Tuning a nanobody against a DUF433 domain-containing protein

The target is a small protein containing DUF433, a domain of unknown function. The binder is a nanobody, a single antibody domain with three variable loops, CDR1, CDR2 and CDR3, set on a conserved framework. All structures and outcomes described here come from computational prediction of the interface, and none has been measured.

Target sequence: MDWRERITVDPEVMGGRPCIRGMRFPVATLLQLLKHQTPEEILQEFPYLEREDLEAALDFAAYLAEGREMVL

Starting nanobody: QVQLQESGGGLVQAGGSLRLSCAASGNISSIDYAGWYRQAPGKEREFVAGIYFGTIYYADSVKGRFTISRDNAKNTVYLQMNSLKPEDTAVYYCAAQDVASMKAYWGQGTQVTVSS

Folding the sequences together gives this model.
């Protein structure tokens, strides 16, 4: 699954921060949750999220990390 | 600060119905999610039904039997539970979330007991 199908950047949503599927839920917030909770715990607490959203957030973060390596 | 108070729990025969209410008070203007969760003895708390803005979500185990709704004028969320089964026996909790600030609020819970 391509993370581009689930990660959105819209100036009208949270000032253009990368968010999940146009919701006011930043990718950064989801990544912070993953530091402390399992995917199963997150999906129970936040039922509007899907497992593919968690995968997309991680894939997006990995994509950015590779792009950041090129800018030194 | 947000306070949540559940009501409407009780003892009901299998196949019966109950309606739970969750009244919210305090500074609720930033709340974007409200939902119901339940916890049976010895089990983890599990999702039942929720509303995120205008979109409604249900756990598979309750689809077709439970209906979540809200009354914005009363700041109240409801859970209509029909065709109740003994497996629905649990403490039911109301939750509200300010998703952008990562804040969640929980009620104290209301007991639902379904006898066979």

Residues are numbered sequentially along each chain, without an antibody numbering scheme. The site on the target combines the loop residues Met14, Met23 to Pro26 and Phe46 to Tyr48 with the helix residues Thr29, Leu33, Glu41, Gln44 and Glu45. It offers aromatic and aliphatic surfaces, a few charges, and backbone groups available for hydrogen bonding.

The starting nanobody meets this site with all three loops and with its framework, where Tyr37 hydrogen bonds to the backbone of target Glu45 and Phe47 lies against target Gln44 and Pro47. Each mutant is built on the current lead, the best design so far, and compared with it. Every swap is in the nanobody.

The first mutant makes the swap A104V in CDR3, where Ala104 only grazes target Glu45. Consider this small gain in bulk, which is predicted to leave binding about the same. Valine brushes target Glu45 and Phe46 without settling against either, so its extra methyl groups seem to bury little. The starting design remains the lead.

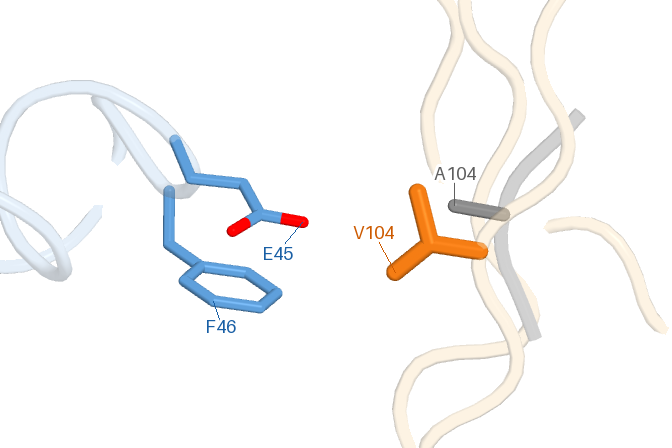
The A104V swap beside target Glu45 and Phe46, with the old side chain in gray, the new one in orange and target residues in blue. Throughout, dashed lines are the polar contacts of just the one model drawn; the discussion ignores those that don't recur across predictions.

The next mutant pairs Y57E in CDR2 with M102N in CDR3. Tyr57 rests against target Pro47 and Tyr48, and Met102 against target Thr29 and Leu33. In this variant, predicted recognition of the target is far poorer. No reliable binding arrangement emerges, so there are no new contacts to read. Both swaps put polar groups on largely nonpolar surfaces, and either could be responsible. Neither is kept.

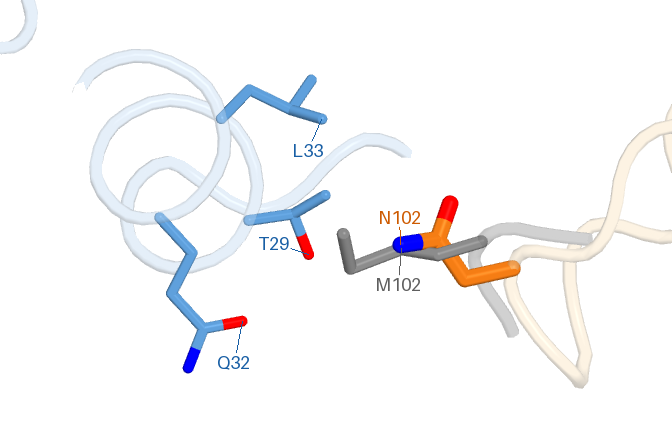
M102N, with the mutant overlaid on the earlier design's pose, near target Thr29, Gln32 and Leu33.

Y33K in CDR1 comes together with A100Y in CDR3. The ring of Tyr33 lies against target Pro47 and Tyr48, while Ala100 touches target Met14. The pair leaves the nanobody's modeled hold on the target much looser, and its position becomes uncertain. One swap removes a ring and the other adds one where only a methyl group sat, but this mutant cannot separate their effects. The lead stands.

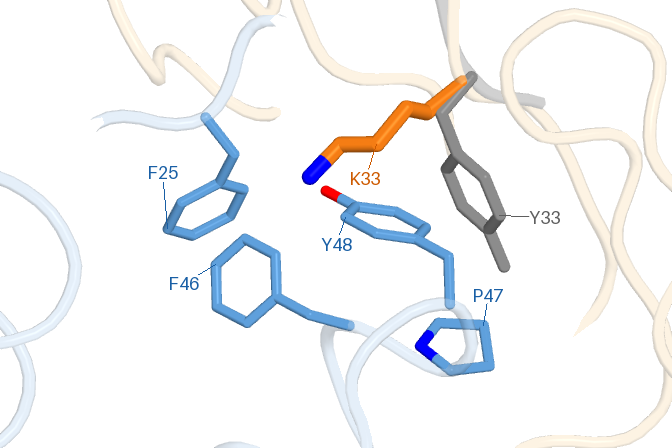
Y33K, superimposed on the earlier design's pose, with target Phe25, Phe46, Pro47 and Tyr48.

S101R and A104T both fall in CDR3. Ser101 has no lasting contact with the target, and Ala104 just reaches target Glu45. Given these swaps, the nanobody is expected to bind better. Thr104 hydrogen bonds to target Glu45, while Arg101 finds no stable partner. The new bond is an appealing explanation, since the similarly shaped valine has no hydroxyl and brings no gain. Neither swap is tested alone, however, so the credit belongs to the pair. Both enter the current lead.

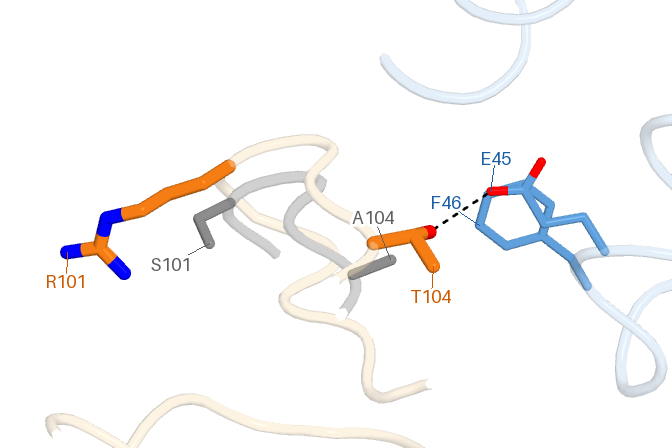
A104T and S101R, shown with target Glu45 and Phe46.

Another mutant combines Y57V with Q97Y. In the current lead, Tyr57 touches target Tyr48. Gln97, in CDR3, lies against target Phe46 and hydrogen bonds to target Tyr48 and the backbone of target Glu45. The modeling suggests that these swaps greatly loosen binding, and it yields no dependable complex. Valine may be too short to replace the ring at 57, and tyrosine may not fit the space of Gln97. Both are dropped.

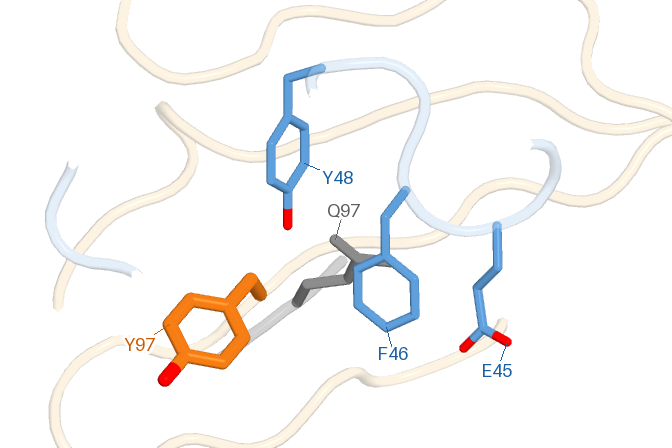
Q97Y, laid over the earlier design's pose, among target Glu45, Phe46 and Tyr48.

Y33R alone replaces the CDR1 ring that meets target Pro47 and Tyr48. Consider this swap, which is predicted to worsen binding sharply. The nanobody no longer has a well-defined placement. Arginine has a flat tip that can stack on rings, but it is also long, flexible and charged, which probably suits this proline and tyrosine surface poorly. Tyr33 stays.

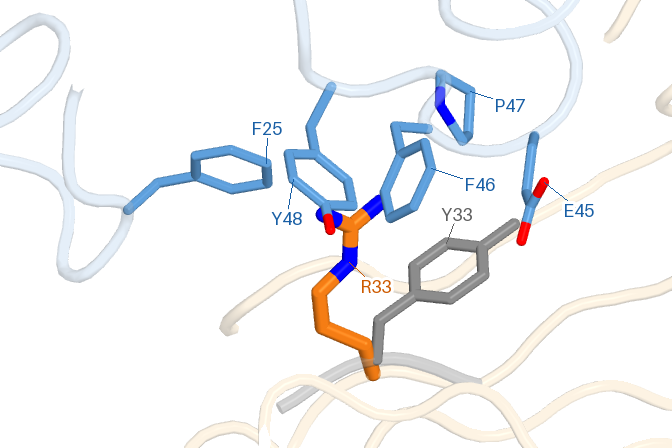
Y33R, overlaid on the earlier design's pose, with target Phe25, Glu45, Phe46, Pro47 and Tyr48.

Y33K now appears by itself, again replacing the ring against target Pro47 and Tyr48. In this variant, computed recognition is far poorer, with no trustworthy docking. The lysine swap is therefore damaging even without A100Y. Its flexible chain presumably cannot supply a broad face, and its charge would be costly to bury. The lead is unchanged.

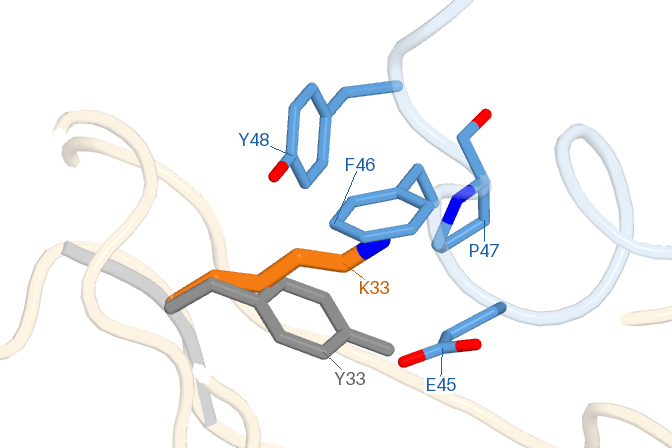
Y33K, placed on the earlier design's pose, beside target Glu45, Phe46, Pro47 and Tyr48.

Y33W is paired with Y52D in CDR2. Tyr33 contacts target Pro47 and Tyr48, and Tyr52 contacts target Met23 and Tyr48. The swaps leave the predicted hold looser than the lead's, and the geometry of the complex is in doubt. Tryptophan could be too large, or aspartate too short and charged to cover the methionine. Since they come together, tryptophan cannot be judged on its own. Neither is carried forward.

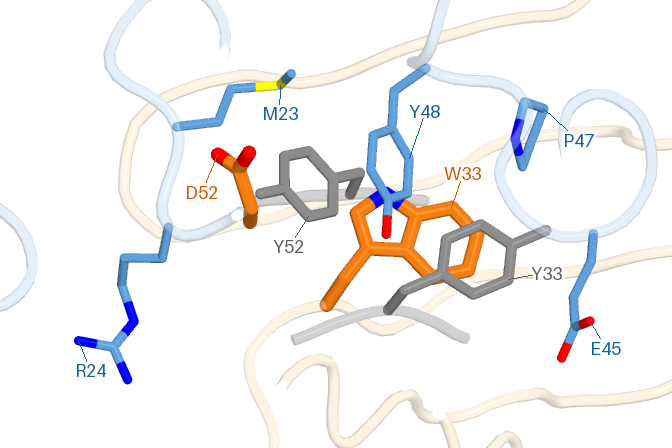
Y33W and Y52D with target Met23, Arg24, Glu45, Pro47 and Tyr48.

Q97Y is next tested alone, replacing the glutamine that touches target Phe46 and bonds to target Tyr48 and the Glu45 backbone. With this swap, the nanobody is expected to bind far worse. No convincing arrangement is found. A glutamine amide can donate and accept hydrogen bonds within a compact space, and a rigid tyrosine would likely carry its hydroxyl past those partners. Gln97 is retained.

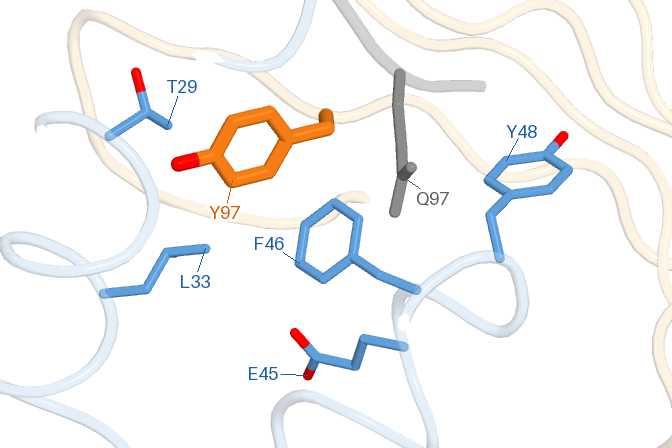
Q97Y among target Thr29, Leu33, Glu45, Phe46 and Tyr48.

Y33H puts a smaller aromatic ring where Tyr33 meets target Pro47 and Tyr48. The calculation suggests that this loosens binding greatly, and it leaves the nanobody's position unresolved. Aromatic character alone appears insufficient, perhaps because histidine is more polar and covers less surface. The lead keeps its tyrosine.

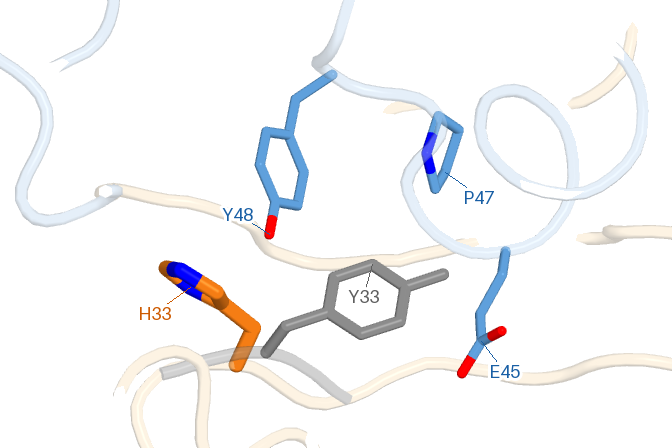
Y33H beside target Glu45, Pro47 and Tyr48.

Y52L and Q97S change the ring against target Met23 and Tyr48 and the amide that bonds to target Tyr48 and the Glu45 backbone. Consider this pair, which is predicted to make binding much worse. The model settles on no clear complex. Serine is probably too short to span the glutamine's partners, and leucine lacks a flat face, though the share of each is unknown. Both are set aside.

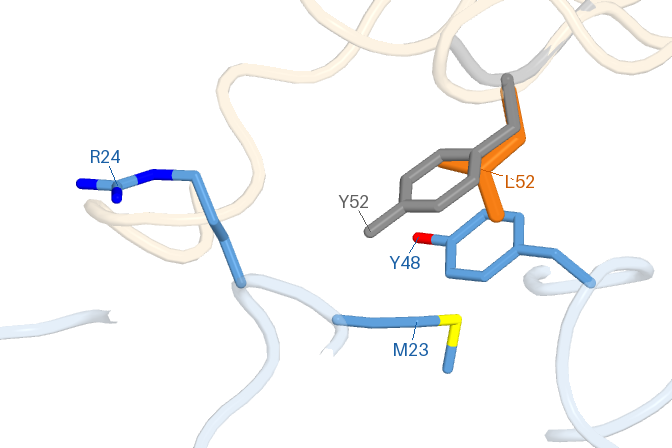
Y52L, superimposed on the earlier design's pose, near target Met23, Arg24 and Tyr48.

Y57R changes only the CDR2 tyrosine that leans on target Tyr48. In this variant, modeled recognition is far poorer, and the docking is unreliable. Target Glu50 is nearby, but there is no evidence of a useful salt bridge. Every mutant that removes Tyr57 fares badly, which suggests that its ring matters, although only this one isolates the position. Tyr57 stays.

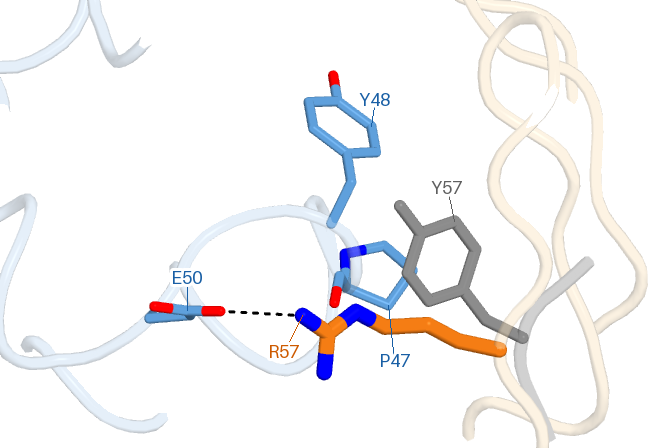
Y57R with target Pro47, Tyr48 and Glu50.

V99T exchanges a methyl group for a hydroxyl in CDR3, where Val99 rests against target Phe25. The swap leaves the predicted hold on the target tighter. Thr99 keeps that contact, reaches target Tyr48 and hydrogen bonds to the backbone of target Arg24. Relative to the lead, Ala100 also gains contact with target Met14, and Met102 with target Leu33. Threonine seems to preserve valine's fit while adding a polar anchor that helps seat the loop. This mutant becomes the current lead.

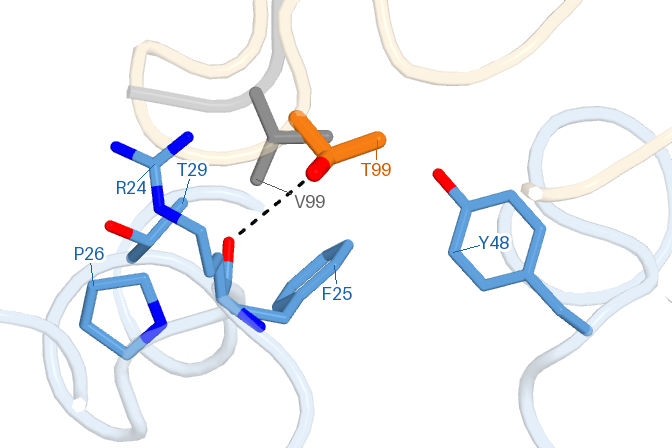
V99T among target Arg24, Phe25, Pro26, Thr29 and Tyr48.

M102A shortens a CDR3 side chain that now touches target Phe25, Thr29 and Leu33. Given alanine here, the nanobody is expected to bind far better. Ala102 keeps the contact with target Leu33, gives up the others and meets target Phe46. Methionine may have been propping the loop away from the surface, whereas a methyl group can tuck in close. A side chain that touches more residues does not necessarily fit better. M102A joins the current lead.

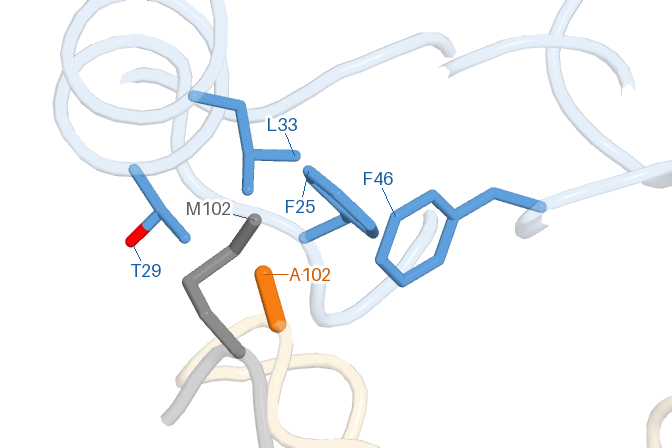
M102A with target Phe25, Thr29, Leu33 and Phe46.

Y33F removes the hydroxyl from the ring against target Pro47 and Tyr48. The modeled complex suggests essentially no change in binding. Phe33 keeps both contacts, while the nanobody's Tyr52 gains a hydrogen bond to the backbone of target Arg24 and loses touch with target Tyr48. The six-membered ring thus appears to do the work at position 33, with the hydroxyl dispensable. With no gain, the lead keeps Tyr33.

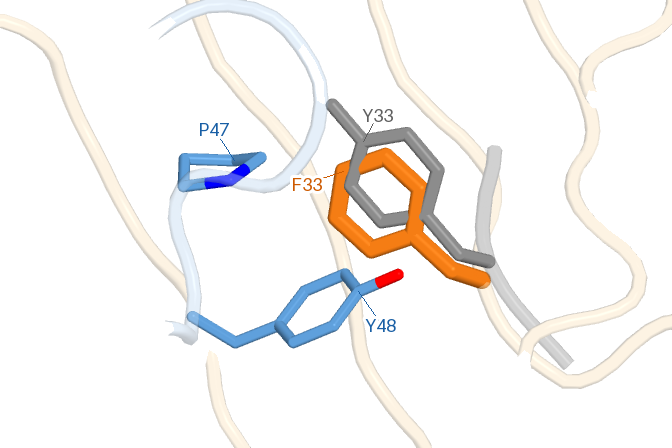
Y33F beside target Pro47 and Tyr48.

A102T enlarges the alanine that sits against target Leu33 and Phe46. Consider this swap, which is predicted to worsen binding greatly. Thr102 touches target Thr29 and Leu33 but misses Phe46, much as methionine does. Both larger residues do worse than alanine, which points to limited room, and threonine may also pay for bringing a hydroxyl to a nonpolar patch. Ala102 is kept.

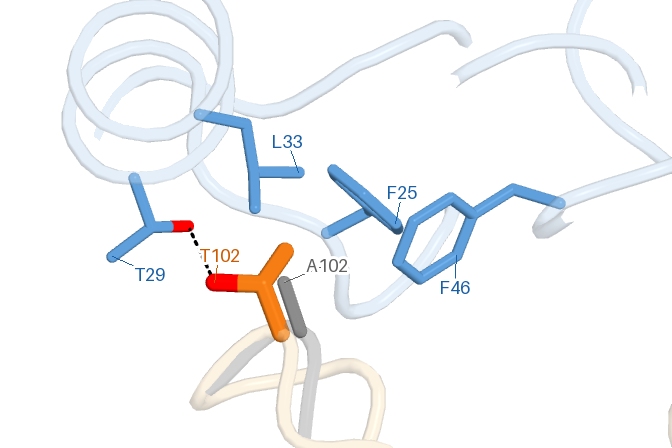
A102T among target Phe25, Thr29, Leu33 and Phe46.

Q97L puts a nonpolar side chain of similar size where Gln97 touches target Phe46 and bonds to target Tyr48 and the Glu45 backbone. In this variant, predicted recognition is far poorer, and no credible binding mode appears. Leucine might suit the neighboring rings, but its side chain cannot hydrogen bond. Taken with Q97Y, this suggests that the position needs correctly placed polar atoms. The lead stands.

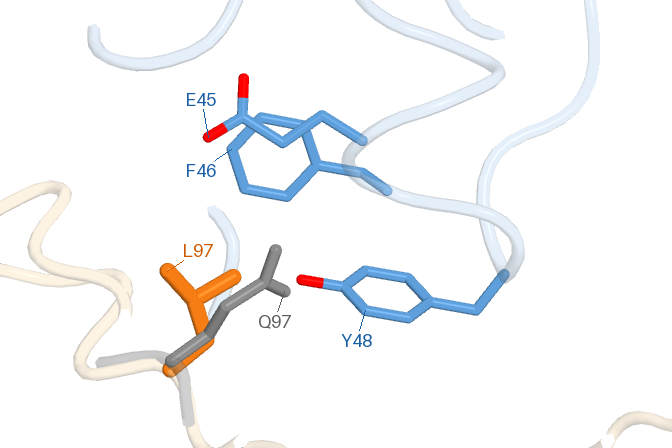
Q97L with target Glu45, Phe46 and Tyr48.

Y33L sets a branched aliphatic side chain in place of the ring on target Pro47 and Tyr48. It leaves the computed hold much looser. Leu33 of the nanobody still touches target Tyr48 but misses Pro47, and the backbone hydrogen bond between framework Phe47 and target Gln44 disappears. Hydrophobicity alone seems insufficient, and the ring may also help keep the adjacent framework seated. The swap is discarded.

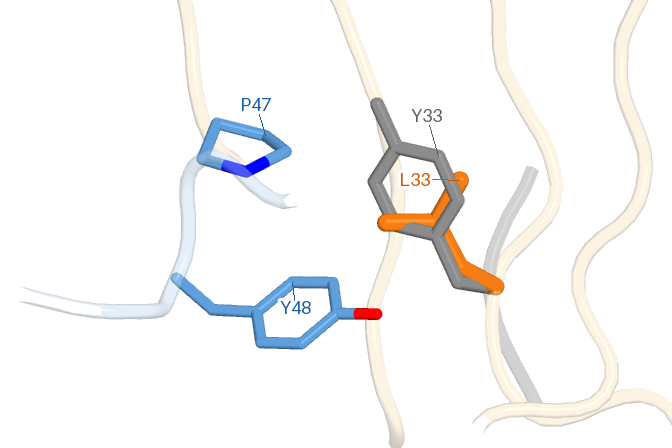
Y33L beside target Pro47 and Tyr48.

A100Y is now made alone. In the current lead, Ala100 touches target Met14 and makes backbone hydrogen bonds with the main chain of target Arg24 and with target Thr29. With tyrosine here, the nanobody is expected to bind worse. Tyr100 keeps the contacts with target Met14 and Thr29, reaches target Pro26 and hydrogen bonds to target Arg17. However, both it and Thr99 lose their bonds to the backbone of target Arg24. The large ring probably shifts the loop, costing more than its new contacts return. Ala100 stays.

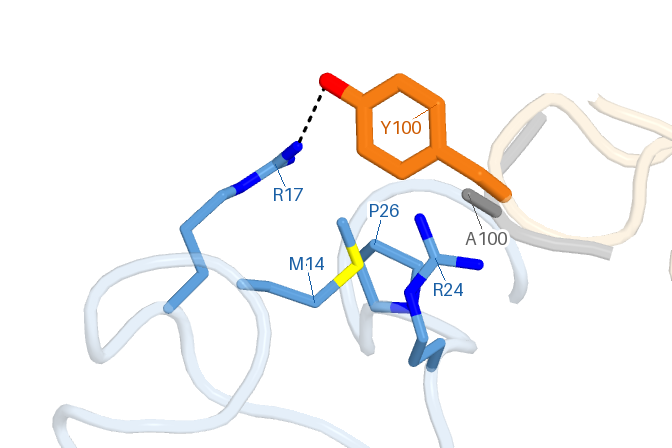
A100Y with target Met14, Arg17, Arg24 and Pro26.

The best design overall carries V99T, S101R, M102A and A104T, all in CDR3. It is predicted to bind far better than the starting nanobody, and its interface is modeled with confidence.

Final nanobody: QVQLQESGGGLVQAGGSLRLSCAASGNISSIDYAGWYRQAPGKEREFVAGIYFGTIYYADSVKGRFTISRDNAKNTVYLQMNSLKPEDTAVYYCAAQDTARAKTYWGQGTQVTVSS

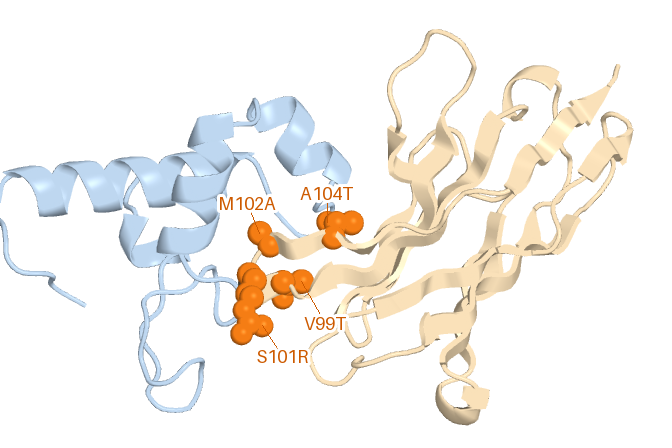
The whole final complex, with the target in pale blue, the nanobody in pale orange and the side chains that differ from the start as orange spheres.

The predictions favor a binder that surrounds target Pro47 and Tyr48 with aromatic rings. Position 33 prefers tyrosine or phenylalanine, while lysine, arginine, histidine and leucine all score poorly there. Tyr57 is worth keeping, as is Tyr52 against target Met23, though the latter is only changed alongside other swaps. Gln97 supplies an amide that links target Tyr48 and the Glu45 backbone, and neither tyrosine nor leucine can stand in for it.

The final model also holds target Gln44 and Glu45 through framework Phe47 and Tyr37, and forms a salt bridge between the nanobody's Asp32 and target Arg24. Framework Glu44 lies close to the like charge of target Glu41. None of these binder positions is varied, so their importance is untested.

In CDR3, the predictions favor small side chains and well-placed hydrogen bonds. Threonine at 99 engages the backbone of target Arg24, and threonine at 104, introduced together with Arg101, engages target Glu45. Alanine at 100 appears to keep the loop's backbone close to the target, and alanine at 102 fits against target Leu33 and Phe46. The changes to avoid are charges in place of the aromatic rings, loss of the amide at 97, and added bulk at 100 or 102.